Designing an antibody against ThiS

The binder covers a surface of Chloroflexota thiamine biosynthesis protein ThiS that runs from an early strand, across the end of a helix and its following loop, to the glycine-rich tail. No binder here was made or tested, so all structures and binding effects are predictions.

The target sequence: MISLKVNGKIQEIQEGKTIYELIIGYGLTTKYLAVAHNGEIIDSNQFNTITLSDGDNLEIVQPVGGG

The starting antibody Fv: VH: QVQLVQSGAEVKKPGSSVKVSCKASGGSISDLYISWVRQAPGQGLEWMGWIFHQIALENYAQKFQGRVIITADESSNTAYMELNSLKSEDTAVYYCAKIMMIRPSPNSPEYVLVFDIWGQGTMVTVSS VL: DIVLTQTPLSLPVSLGDQASISCRSSQSLVDDDGNTLLHWYLQKPGQSPKLLIYKASNRASGVPDRFSGSGSGTDFTLKISRVEAEDLGVYFCSQLDYTTPPTFGAGTKLELK

Computed backbone of the complex, before any changes:
């Protein structure tokens, strides 16, 4: 288990998960999100290539009315 | 099964604010996507915004941006919708509704969303 | 925003009649994965909306099989094979997608002649 923040909220997740796997676990889809990982904006095609680490900071935003 | 129970009817003056509560049972409010939808007398339904409290994710309809605040309180298991600067056209029944996420197939990475459980509604009347 | 146009707006019936309600969308409601994002709700007098049909054709839990939904793309139909008194009320079609604000049809009032 690792601990990280998502939009300022502490989340406990299984070690080895990617950003993609976290997003799908929340019931979200990558087509509709803007994600910053430790301050860096991540393109959706990179979501499944970045493995989450203990102490990571994610910011997730879903734009209304636009993909 | 999740149930949503809303606070009682309110009568408000123009320019004031209203805060409607939506208490969940049968599940944690933090695990739910809660939408707010209103229905003016004799009219159709109008989406206002939603919240997923677990990760502080929220969205508002453009029409209400800057006037509506949607929040949740884990300790009381309650979501709230606050609408500011009330006008007579804000007279409506306000509903909270839970989004159900349907995985189209066992291996699908995407969900189809639907409003499955609605609160009973809260009448807000704005009059002088 | 996606506009949903329901016809008719008022549908007078006798109990036991078949009823048919149309919903037409201003754009396709099929997502990139082939899922149909059109749903139907029934709002009985004095009550909140209740989910009736999801994904165009799937009955929600507890919904009698006299209700059926069909359609794809932009044209959708809700049918009631034999109207009962408990079926009276306003039927709304609705779409909900990540990319656009949720929208609703104006409703079809199913009422006794």
């Amino acid at each position: 288990m690792i601990s990280l923040k998502v939009n300022g909220k502490i989340q406990e997740i299984q070690e080895g998960k990617t950003i993609y796997e976290l997003i799908i676990g929340y019931g979200l889809t990558t087509k509709y999100l803007a994600v910053a990982h430790n301050g860096e904006i991540i393109d959706s095609n990179q979501f499944n290539t970045i493995t989450l680490s203990d102490g990571d900071n994610l910011e997730i935003v879903q734009p209304v009315g636009g993909g | 099964q999740v149930q949503l129970v809303q606070s009682g009817a309110e009568v408000k003056k123009p320019g004031s604010s209203v805060k409607v509560s939506c208490k969940a049972s049968g599940g944690s409010i933090s695990d739910l996507y809660i939408s707010w939808v209103r229905q003016a007398p004799g009219q159709g339904l109008e989406w206002m915004g939603w919240i997923f409290h677990q990760i502080a994710l929220e969205n508002y309809a453009q029409k209400f941006q800057g006037r509506v605040i949607i929040t949740a309180d884990e300790s009381s298991n309650t979501a709230y919708m606050e609408l500011n600067s009330l006008k007579s056209e804000d007279t409506a029944v306000y509903y909270c509704a839970k989004i159900m996420m349907i995985r189209p197939s066992p291996n699908s990475p995407e969900y189809v969303l639907v409003f499955d459980i609605w609160g009973q509604g809260t009448m807000v009347t704005v009059s002088s | 925003d996606i506009v949903l146009t329901q016809t008719p707006l008022s549908l007078p019936v006798s109990l036991g009649d078949q009823a048919s309600i149309s919903c037409r969308s201003s754009q396709s409601l099929v997502d990139d994965d082939g899922n149909t994002l059109l749903h139907w709700y029934l709002q009985k007098p004095g009550q909140s909306p209740k989910l009736l049909i999801y994904k165009a054709s799937n009955r929600a839990s507890g919904v009698p099989d006299r209700f059926s939904g069909s359609g794809s793309g932009t044209d959708f139909t809700l049918k009631i094979s034999r109207v009962e008194a408990e079926d009276l009320g306003v039927y709304f079609c609705s779409q909900l997608d990540y990319t656009t604000p949720p929208t609703f049809g104006a409703g079809t009032k199913l009422e006794l002649k």

Residues are numbered sequentially along each chain, with no antibody numbering scheme. Binder residues are called heavy or light. Each round makes substitutions in the template, the best design so far, and is judged against it.

What does T to S at position 99 of the light chain do? It brings a predicted gain. Serine keeps this CDR-L3 position against target Y32, though the backbone hydrogen bond to target G66 goes. Heavy W50 now bonds to the G66 backbone, and both it and light L96 meet target G67. Removing a methyl group may let the tail settle differently. This design becomes the template.

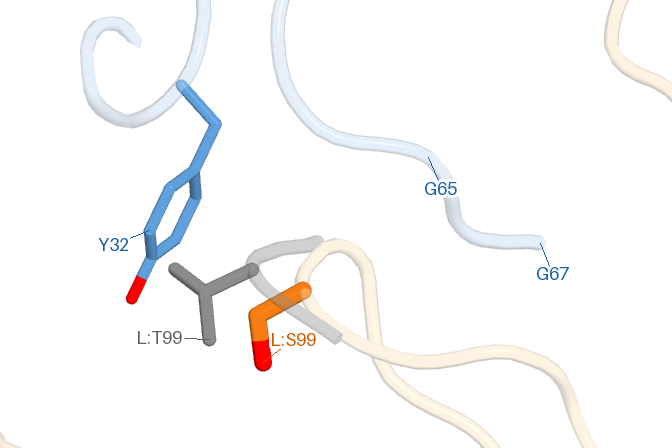
Light T to S at position 99 near target Y32, G65 and G67, with the old side chain gray, the new one orange and target residues blue. Here and below, any dashes link polar atoms that lie close in one sampled model; the discussion ignores those that don't recur across predictions.

How about L to I at position 57 of the heavy chain, in CDR-H2? The ranking is essentially unchanged. Leucine rests against target L28, whereas isoleucine only grazes target N7, L28 and I60. Heavy W47 picks up target G65, perhaps compensating. The template keeps leucine.

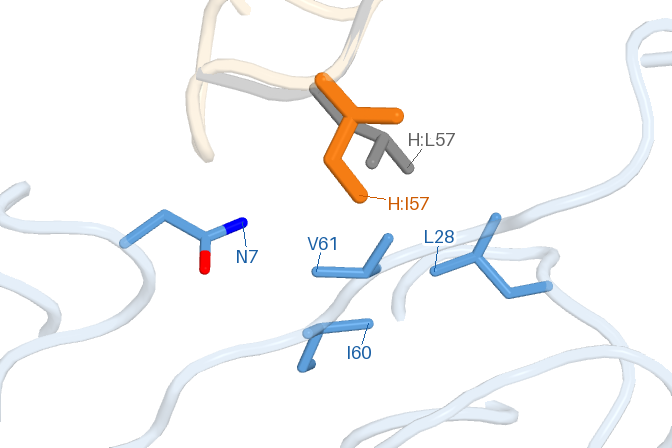
Heavy L to I at position 57, with target N7, L28, I60 and V61.

What follows from M to G at position 101 of the heavy chain? Predicted affinity falls. Methionine in CDR-H3 covers target G27, and glycine has no side chain to take its place. The tail contacts of heavy W50 and light L96 also vanish, although light S99 regains the bond to target G66. Lost packing and a looser loop could both contribute. Methionine stays.

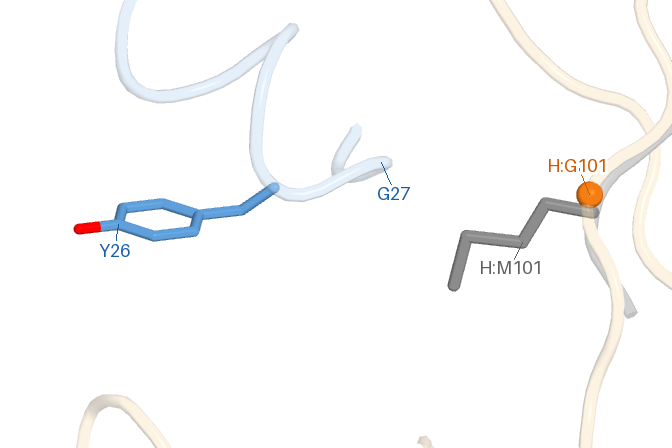
Heavy M to G at position 101, with target Y26 and G27.

And Q to L at position 54 of the heavy chain? Predicted affinity holds about level. Both residues lie against target Y26 and hydrogen-bond to target Q11 through their own backbone, so the glutamine amide appears dispensable. The template is unchanged.

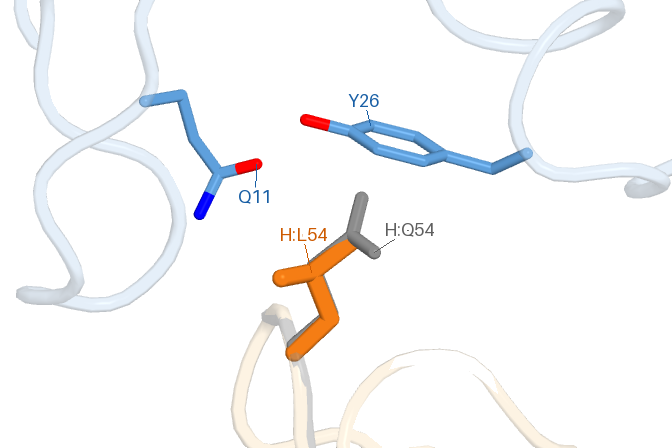
Heavy Q to L at position 54, with target Q11 and Y26.

What if heavy Q to P at position 54 comes with heavy M to K at position 101 and light D to I at position 97? The design ranks worse. Proline keeps the bond to target Q11 but leaves target Y26, lysine still covers target G27, and isoleucine gives up a faint contact with the tail. Despite new packing elsewhere, heavy H53 loses its bond to target K9, and light Y98 its hold on target G27 and L28. No single substitution can be blamed, and none is kept.

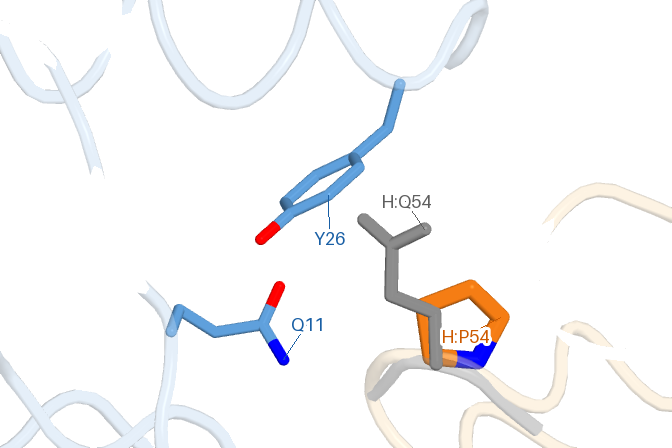
Heavy Q to P at position 54, with target Q11 and Y26.

Where does Y to F at position 33 of the heavy chain lead? To a large predicted loss. The CDR-H1 ring still meets target L28, but without its hydroxyl it cannot bond to the backbone of target Y26. Heavy W50 and light L96 also release the tail. That hydroxyl probably anchors the binder at the helix end, and tyrosine stays.

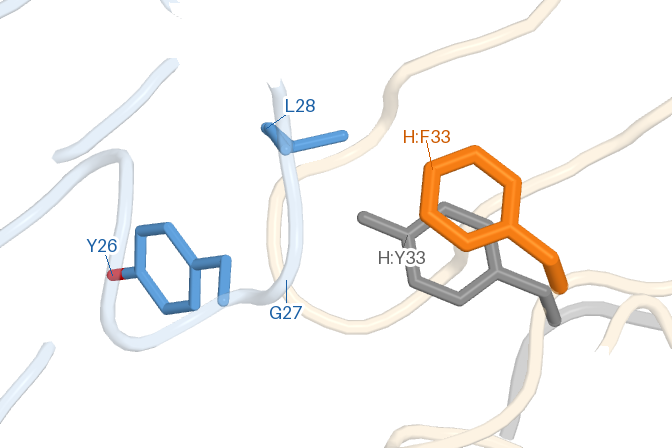
Heavy Y to F at position 33, with target Y26, G27 and L28.

Now take heavy Y to L at position 33, light D to N at position 33 and light Y to L at position 98: what happens? Predicted affinity is lower. Heavy L33 reaches target L28 but cannot bond to target Y26. Light L98 abandons target G27, L28 and T29 for a backbone bond to target Q62, while light position 33 has no lasting contact either way. The binder shifts, plausibly because both tyrosines helped locate it. The set is dropped.

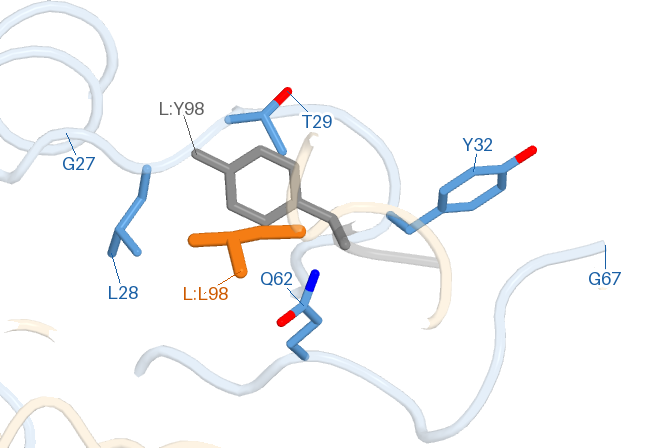
Light Y to L at position 98, with target G27, L28, T29, Y32, Q62 and G67.

What comes of R to W at position 103 of the heavy chain? A predicted loss. Arginine in CDR-H3 only brushes target I24, and tryptophan finds no stable partner. Light L96 loses target G67, yet heavy H53 and Y111 gain hydrogen bonds, so the contacts do not clearly explain the result. Arginine remains.

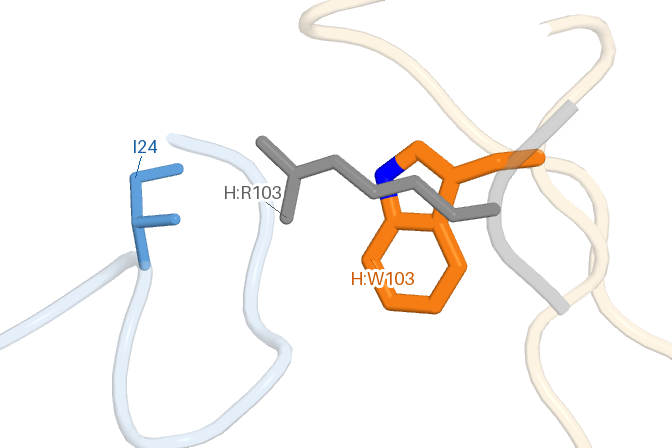
Heavy R to W at position 103, with target I24.

How does H to D at position 53 of the heavy chain fare? Predicted affinity rises. Histidine hydrogen-bonds to target K9, while aspartate forms a salt bridge with it and also bonds through the backbone. A negative charge facing the lysine's positive one is the likely reason. This becomes the template.

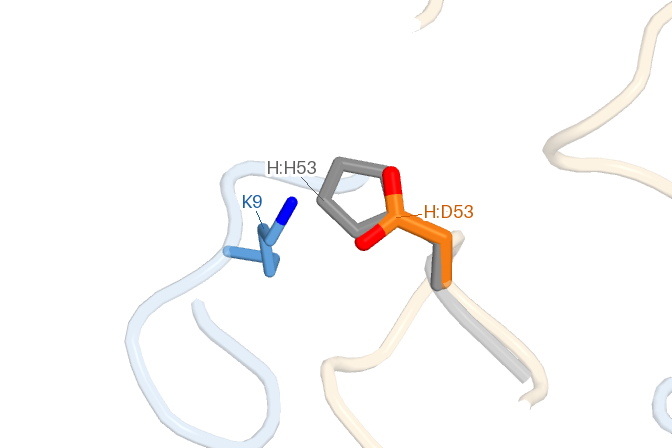
Heavy H to D at position 53, with target K9.

Does T to S at position 100 of the light chain matter? The ranking hardly moves. Threonine has no consistent target contact, and serine just skims target G65 to G67. Light D97 and P102 gain contacts with G67, but these bring no evident benefit. The template stands.

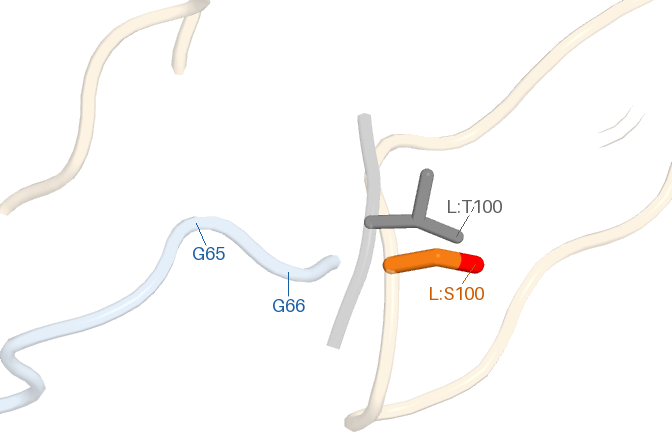
Light T to S at position 100, with target G65 and G66.

What about L to K at position 57 of the heavy chain? It ranks far worse. Leucine sits against target L28, but with lysine the complex cannot be modelled reliably, so no new contacts can be read. Since isoleucine is tolerated, the probable trouble is a charge in a greasy spot. Leucine is retained.

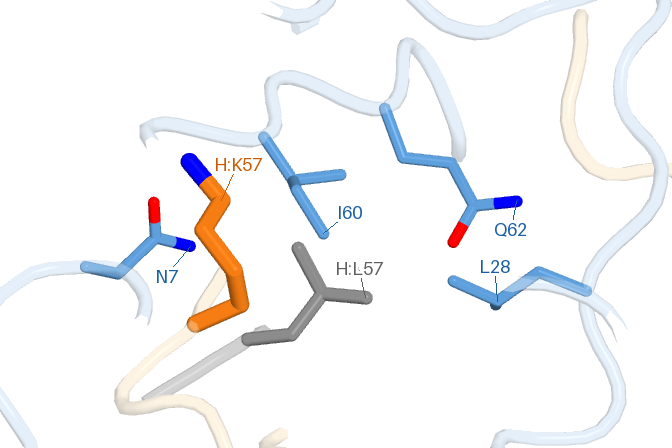
Heavy L to K at position 57, with target N7, L28, I60 and Q62.

What do three heavy substitutions do together: Q to F at position 54, L to F at position 57 and Y to P at position 111? Predicted affinity falls sharply. The original residues engage target Q11, L28, and I24 and G27, respectively, while the variant has no dependable placement. The new rings may crowd the interface, or proline may distort CDR-H3, but these causes cannot be separated. All are discarded.

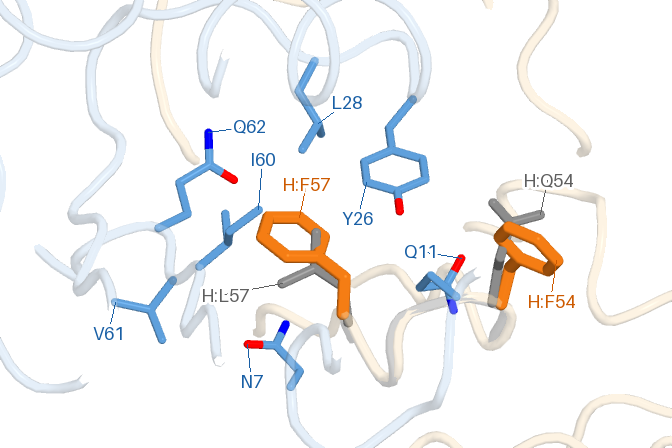
Heavy L to F at position 57 and Q to F at position 54, with target N7, Q11, Y26, L28, I60, V61 and Q62.

And in the light chain, D to V at position 97, Y to Q at position 98 and T to S at position 100? Together they rank better. Glutamine gives up target Y32 but keeps the packing with target L28 and T29 and the bond to the target G27 backbone, adding another to the T29 backbone. Position 97 stays clear of the target, and serine skims the tail. Heavy M101 gains target Y26, and heavy E110 gains target I24 and T29. An amide suits an exposed loop backbone, and the serine alone made little difference earlier, but the credit belongs to the set. All three enter the template.

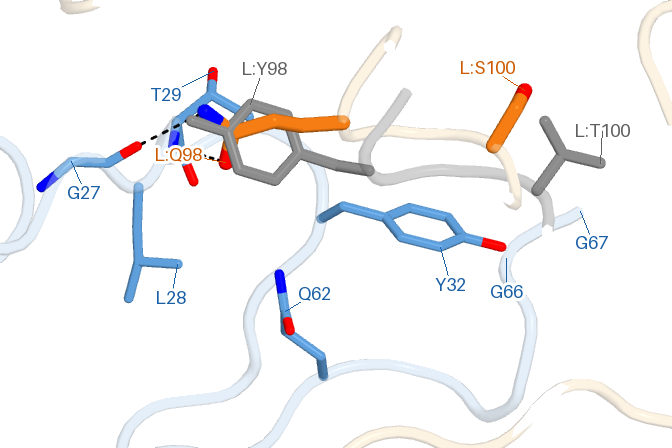
Light Y to Q at position 98 and T to S at position 100, with target G27, L28, T29, Y32, Q62, G66 and G67.

On this template, what does Y to F at position 33 of the heavy chain do? Predicted affinity is again much lower. Contact with target L28 survives, but the bond to target Y26 disappears, and heavy M101 leaves Y26 too. Light Q98 reaches target Y32, evidently without making up for it. The repeat strengthens the case for the hydroxyl, which is kept.

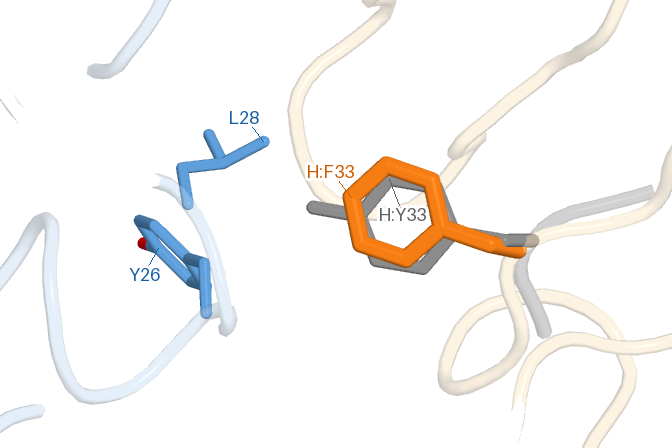
Heavy Y to F at position 33, with target Y26 and L28.

What results from heavy Y to M at position 33, L to I at position 57 and N to D at position 59? The outcome is a predicted loss. Methionine touches target G27 and L28 but makes no bond to target Y26. Isoleucine loosens the contact with target L28 and loses target V61, and aspartate meets target G67 where asparagine only grazed the tail. The missing hydroxyl is a reasonable suspect, though it is not isolated here. The template stays.

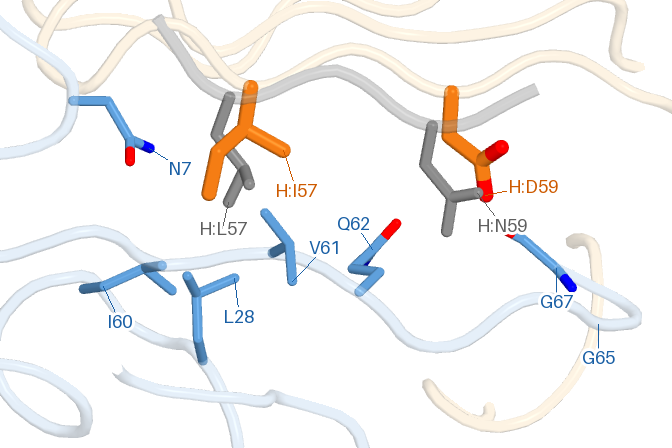
Heavy N to D at position 59 and L to I at position 57, with target N7, L28, I60, V61, Q62, G65 and G67.

The best design carries heavy D53 and light V97, Q98, S99 and S100. It ranks far better than the start, with moderate confidence in its predicted interface.

Its sequence: VH: QVQLVQSGAEVKKPGSSVKVSCKASGGSISDLYISWVRQAPGQGLEWMGWIFDQIALENYAQKFQGRVIITADESSNTAYMELNSLKSEDTAVYYCAKIMMIRPSPNSPEYVLVFDIWGQGTMVTVSS VL: DIVLTQTPLSLPVSLGDQASISCRSSQSLVDDDGNTLLHWYLQKPGQSPKLLIYKASNRASGVPDRFSGSGSGTDFTLKISRVEAEDLGVYFCSQLVQSSPPTFGAGTKLELK

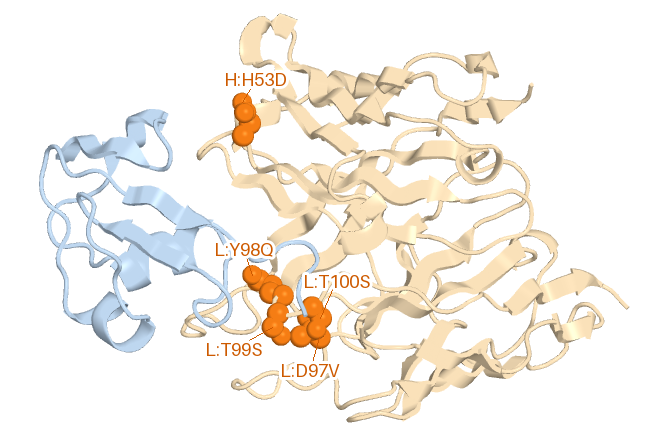
The final complex, with the target pale blue, the binder pale orange and side chains that differ from the start as orange spheres.

So what does this target want? The predictions favor hydrogen bonds to the exposed backbone from target Y26 to T29, supplied by tyrosine at heavy 33 and, within the light-chain set, glutamine at light 98. They favor an acid at heavy 53 facing target K9, and the design retains another, light D32, facing target K31. Aliphatic side chains suit heavy 57 beside target L28, methionine suits heavy 101 over target G27, and a small serine suits light 99 beside target Y32 and the tail. Heavy 54 accepts glutamine or leucine. The predictions argue against removing the hydroxyl at heavy 33, and against lysine at heavy 57, glycine at heavy 101 and tryptophan at heavy 103.